Interviewer: The target is serine/arginine repetitive matrix protein 1, possibly just one domain of it: MTKVNLEVIKPWITQRVTEILGFEDDVVIEFIFNQLEEKHPDSKMMQINLTGFLNGKNAREFMRDLWPLLLSAQDNIAGIPSAFLEQKKEEIKQRQIEQEKLASLKKIDDE

The starting design is a 76-residue minibinder: SAEEIEVYLEIMKDYAIENGMEEAVEAITELIRVYREHPGGKVSDEKIVELFKALTSGDVERAKEVIKEMIREIQN

Predicted starting complex, target first:
Amino acid sequence: MTKVNLEVIKPWITQRVTEILGFEDDVVIEFIFNQLEEKHPDSKMMQINLTGFLNGKNAREFMRDLWPLLLSAQDNIAGIPSAFLEQKKEEIKQRQIEQEKLASLKKIDDE
Amino acid sequence: SAEEIEVYLEIMKDYAIENGMEEAVEAITELIRVYREHPGGKVSDEKIVELFKALTSGDVERAKEVIKEMIREIQN
């Protein structure tokens, strides 16, 4: 986990847990952060421990979503999940499309 | 790789905003502006990694130093 940029992933964790529970539970969120800050986190043990906070279904769903993010982050130079990079790329692309639309409308008005 | 430098800089900016690092936000914003204004400006993977490490360790002064170095490299 030392190659993973956990600080960038922590907001996703907070949001995902809050979506699953329907409210923000800082005790559960902090528990997850502490588990991931261990040198060799165990995905099965973490899921078992989360069952007490989330129930079995929610714990499986959360771990299913989290673990691929961690694995892809290990392969990145900056420790960033591939899904986060793709999401940001799409946001930038959409921003550029909107800017081009506005520029085209202004050019028509100037003519 | 350095192919999508702007993507990394935008993620760094989001991180600084979320953590209330106002000086870092200002510095990263200037770095993005300079990068966009200098087509062909170069930013190394090493500088990207150094900047991320400084930000996530809370070392705002080191982050500002790395940003200044990156700006100088882009402008030269």

Where does it sit?

Designer: Against the target's helical residues Glu7, Val8 and Phe84 to Arg95, and loop residues around Asn76 to Ile80, using its own helices 1 and 3. Every structure and binding effect here is computed, not measured. Each candidate edits the parent, the best binder so far.

Interviewer: Take binder Ile11 to Val in helix 1, and Phe52 to Thr in helix 3. Ile11 touches target Leu85 and Lys88; Phe52 touches Ala78 and Ile80.

Designer: Predicted binding is reduced. Val11 trades Leu85 for Ile80, Thr52 only grazes the target, and binder Tyr8 loses its hydrogen bond to target Asn76. The smaller side chains probably underfill this hydrophobic surface.

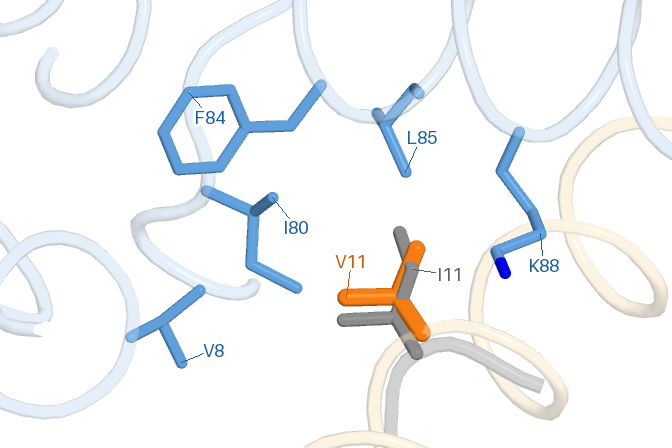
Ile11 to Val near Ile80, Leu85 and Lys88, with the old side chain gray, the new one orange and target residues blue. Each close-up shows one of several predicted models, with close polar atoms joined by dashes; the text counts only contacts that most of the models share.

Interviewer: What about Phe52 to Met, with Lys13 to Arg, which starts without steady contact?

Designer: This improves predicted binding and becomes the parent. Met52 reaches target Asn5 and Val8, while binder Tyr8 gains Ile80. Arg13 nears the like-charged target Arg95, so flexible methionine seems the likelier contributor.

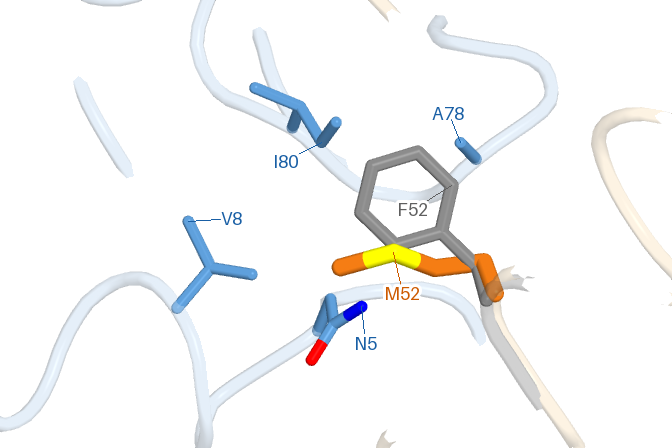
Phe52 to Met among target Asn5, Val8, Ala78 and Ile80.

Interviewer: Helix 2's Arg36 also lies near target Arg95, and Asp45 rests on target Ile77. Arg36 to Glu, with Asp45 to Asn?

Designer: Predicted binding drops. Glu36 finds no steady partner and Asn45 keeps Ile77. Like-charge pairings disappear, so the contacts don't explain the loss.

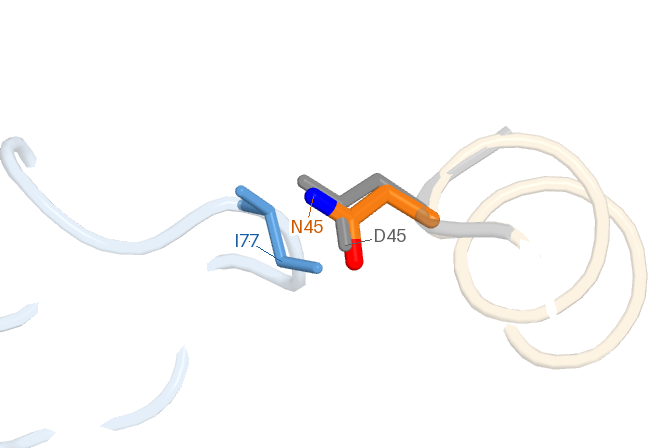
Asp45 to Asn beside target Ile77.

Interviewer: Tyr8 hydrogen-bonds to target Asn76 and touches Ile77, Ala78, Ile80 and Leu85. Suppose Tyr8 to Leu joins Met52 to Tyr, by target Asn5 and Val8, and Ile67 to Val, off the interface?

Designer: Predicted binding is greatly reduced, with no reliable placement of the binder. Leucine lacks tyrosine's ring and hydroxyl, a plausible cause, though three edits are involved.

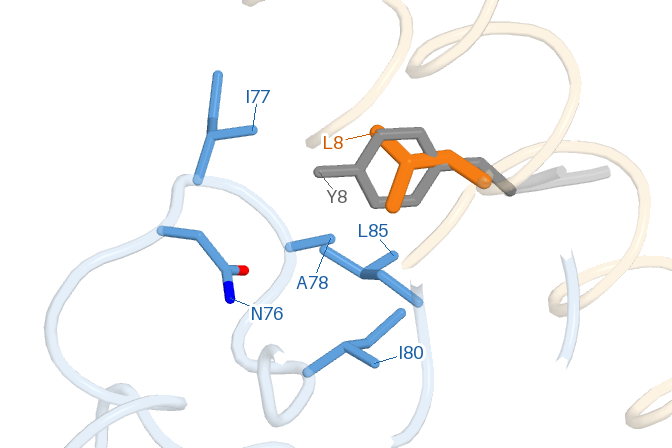
Tyr8 to Leu near target Asn76, Ile77 and Leu85.

Interviewer: And Ile11 to Phe, against target Ile80, Leu85 and Lys88, with the noncontacting Lys68 to Arg?

Designer: Predicted binding improves, giving a new parent. Phe11 keeps those contacts and adds target Val8 and Phe84, while Arg68 stays clear. The ring probably fills the hydrophobic patch better.

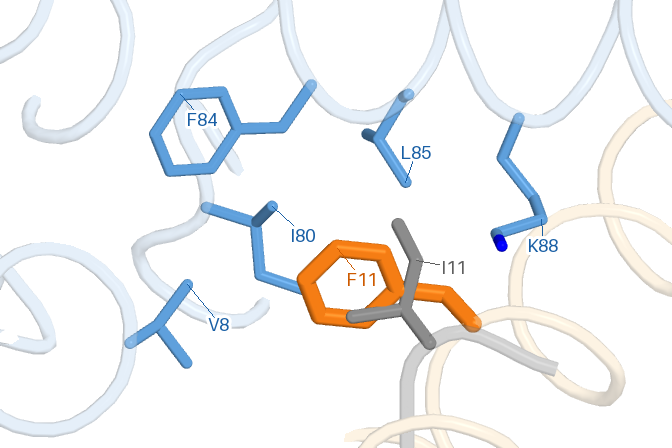
Ile11 to Phe among target Val8, Ile80, Phe84, Leu85 and Lys88.

Interviewer: Glu6 skims target Ile92 and Gln96, and Val49 rests on Ile77. How do Glu6 to Arg and Val49 to Ala fare?

Designer: Predicted binding is essentially unchanged, so the parent stays. Arg6 approaches target Arg95, Ala49 hardly reaches Ile77, and binder Met52 and Thr56 gain contacts, perhaps compensating.

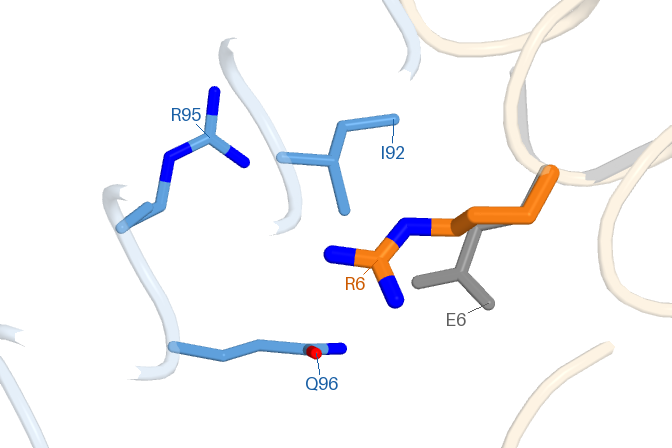
Glu6 to Arg near target Ile92, Arg95 and Gln96.

Interviewer: Consider Phe11 to Tyr in that hydrophobic patch, Arg36 to Leu near target Arg95, and Glu23 to Asp, outside the interface.

Designer: Predicted binding falls sharply. Tyr11 loses target Phe84, and neither Asp23 nor Leu36 makes steady contact. A hydroxyl may be costly in such nonpolar surroundings, though the helix 2 edits could contribute.

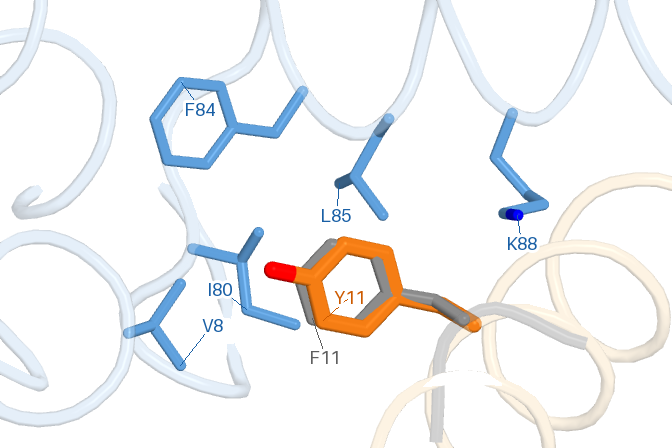
Phe11 to Tyr among target Val8, Ile80, Phe84 and Leu85.

Interviewer: Val49 to Ala again, at target Ile77, now with the noncontacting Lys47 to Leu?

Designer: Predicted binding holds about level, and the parent remains. Leu47 touches nothing steadily, Ala49 brushes target Ile77 and Ala78, and binder Thr56 hydrogen-bonds to Asn5. Valine's bulk appears dispensable.

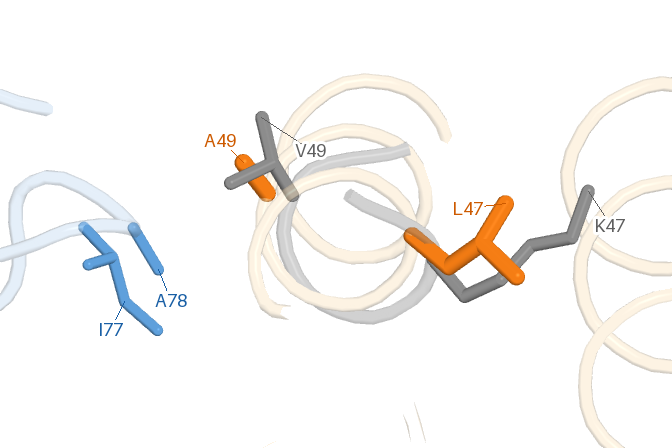
Val49 to Ala and Lys47 to Leu, with target Ile77 and Ala78.

Interviewer: Tyr15 touches target Val8, while Glu4 and Ile74 have no steady partners. What of Glu4 to Met, Tyr15 to Phe and Ile74 to Val?

Designer: Predicted binding is improved, and all three carry forward. Met4 lies against target Leu85, Phe15 covers Glu7 and Val8, and Val74 stays away. Binder Glu3 gains a salt bridge to Lys89, and Thr56 a hydrogen bond to Asn5. Extra nonpolar coverage may help, but no edit is isolated.

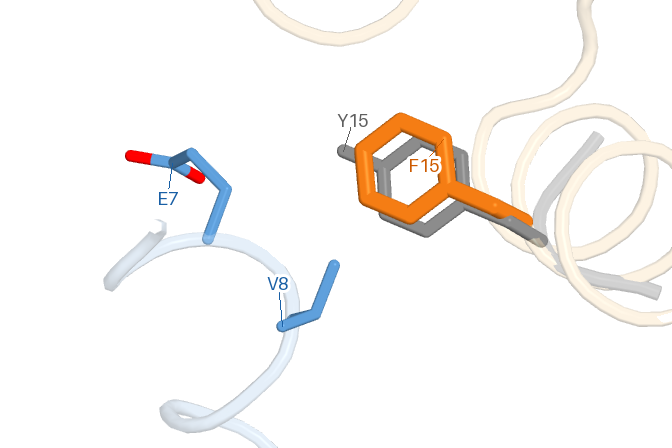
Tyr15 to Phe beside target Glu7 and Val8.

Interviewer: Glu10 touches target Lys88 and Ile92 and forms a salt bridge with Arg95. Asp14 bridges to Lys88, near Glu91, and Glu6 skims Ile92. Glu6 to Asp, Glu10 to Phe and Asp14 to Asn?

Designer: They reduce predicted binding. Asp6 still skims Ile92 and Phe10 retains the packing, but both salt bridges vanish, with Asn14 scarcely reaching Lys88. This basic stretch of the target seems to prefer acidic partners.

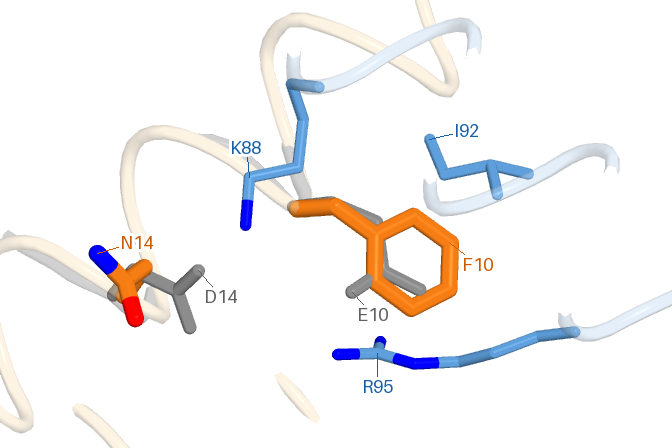
Glu10 to Phe and Asp14 to Asn facing target Lys88, Ile92 and Arg95.

Interviewer: Val7 nestles against target Leu85, Lys88 and Lys89. How about Val7 to Phe, with Glu6 to Met by Ile92, and Phe15 to Gly by Glu7 and Val8?

Designer: The reduction in predicted binding is large, and no dependable bound arrangement emerges. Phenylalanine may crowd valine's space, while glycine removes a contacting ring and could loosen helix 1.

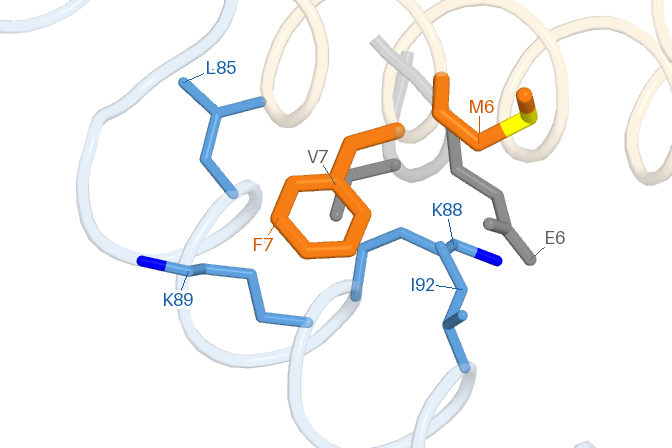
Val7 to Phe and Glu6 to Met near target Leu85, Lys88, Lys89 and Ile92.

Interviewer: Met4 touches target Leu85; Thr56 touches Glu7 and hydrogen-bonds to Asn5. Met4 to Leu, with Thr56 to His?

Designer: Predicted binding is much reduced. Leu4 makes only glancing contact, His56 keeps Glu7 but loses Asn5, and binder Tyr8 loses its Asn76 bond. The altered shapes may unseat the binder.

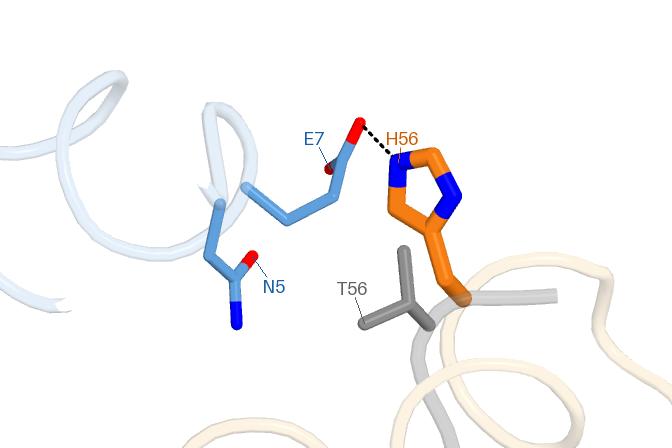
Thr56 to His beside target Asn5 and Glu7.

Interviewer: What happens with Arg36 to Met, Asp45 to Phe and Met52 to Pro, at target Arg95, Ile77 and Ala78 respectively?

Designer: Predicted binding drops steeply. Met36 has no steady partner, Phe45 keeps Ile77, and Pro52 hardly touches the target. Binder Tyr8 loses Asn76, Ile77 and Ile80. Proline may distort helix 3.

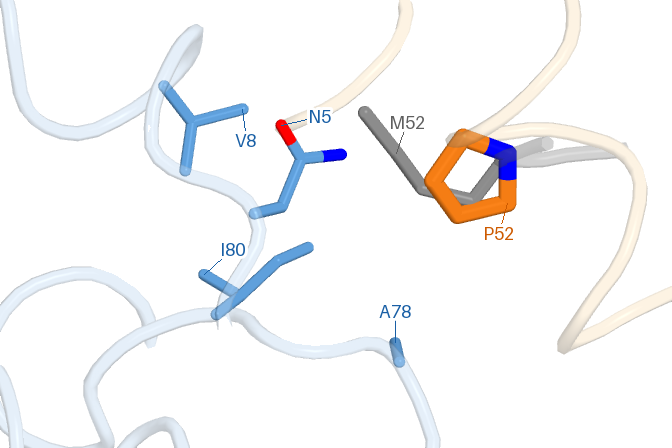
Met52 to Pro near target Asn5, Val8, Ala78 and Ile80.

Interviewer: And Glu3 to Lys, where the salt bridge to target Lys89 sits, plus Val49 to Ile, at Ile77?

Designer: Predicted binding is about the same, so neither is kept. Lys3 loses contact and Ile49 still meets Ile77. That bridge, at the helix's tip, probably adds little.

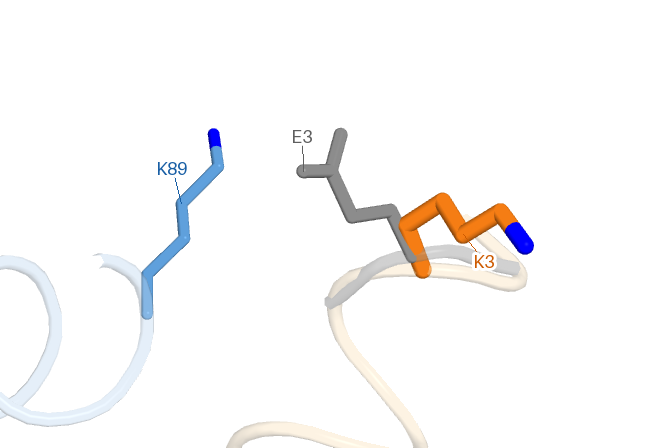
Glu3 to Lys near target Lys89.

Interviewer: Take Glu10 to Lys and Asp14 to Pro, where the acids pair with target Arg95 and Lys88.

Designer: Predicted binding is strongly reduced. Lys10 still touches target Lys88 and Ile92, and Pro14 grazes Lys88, but both bridges go. Positive charge likely suits this surface poorly, and proline may kink helix 1.

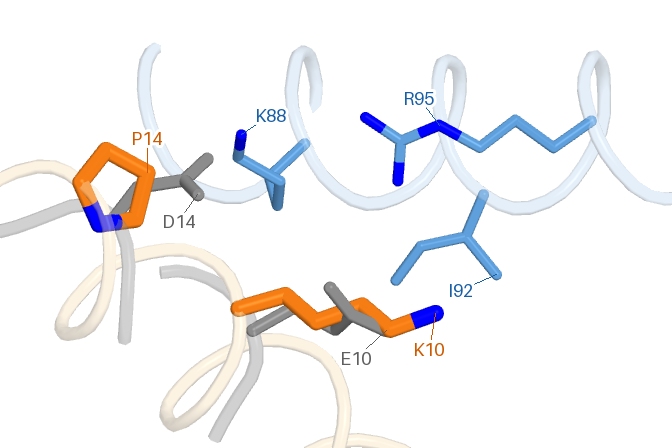
Glu10 to Lys and Asp14 to Pro facing target Lys88, Ile92 and Arg95.

Interviewer: Phe11 covers target Val8, Ile80, Phe84 and Leu85; Phe15 covers Glu7 and Val8; Val49 meets Ile77. Phe11 to Tyr, Phe15 to Tyr and Val49 to Thr?

Designer: Predicted binding declines. Tyr11 loses Phe84 and Leu85 while touching Lys88, and Tyr15 only brushes Glu7. Thr49 hydrogen-bonds to Ile77's backbone, apparently too little to offset the lost packing.

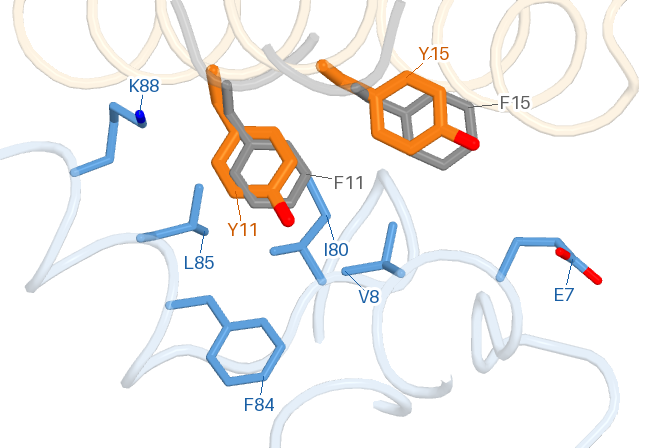
Phe11 to Tyr and Phe15 to Tyr near target Glu7, Val8, Phe84 and Leu85.

Interviewer: Which design comes out best?

Designer: The ninth candidate, with a confidently modelled interface and predicted binding greatly improved over the start. It carries Met4, Phe11, Arg13, Phe15, Met52, Arg68 and Val74: SAEMIEVYLEFMRDFAIENGMEEAVEAITELIRVYREHPGGKVSDEKIVELMKALTSGDVERAKEVIREMIREVQN

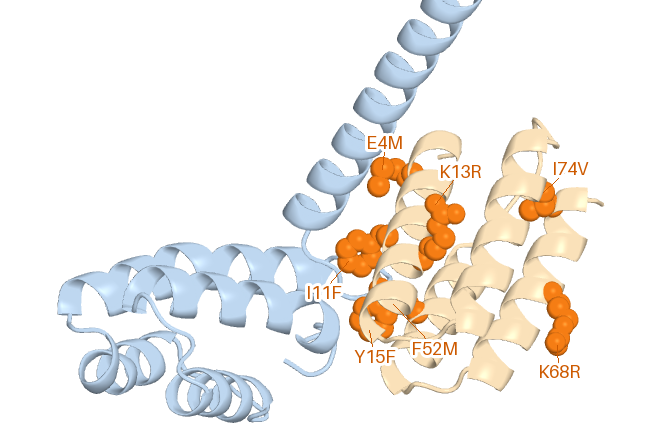
The final complex, target pale blue and binder pale orange, with side chains that differ from the start as orange spheres.

Interviewer: What does this target want?

Designer: With the caution that edits came in groups, the predictions favor a nonpolar center on binder helix 1: Phe11 in the target's Val8, Ile80, Phe84 and Leu85 patch, flanked by Met4, compact Val7 and Phe15. They favor Tyr8 bonding to target Asn76, and acids at binder positions 10 and 14 facing Arg95 and Lys88. On helix 3 they favor flexible Met52 and small, polar Thr56. Binder positions 3 and 49 look tolerant. They disfavor tyrosine at 11, losing the two central salt bridges, and proline or glycine within the contacting helices.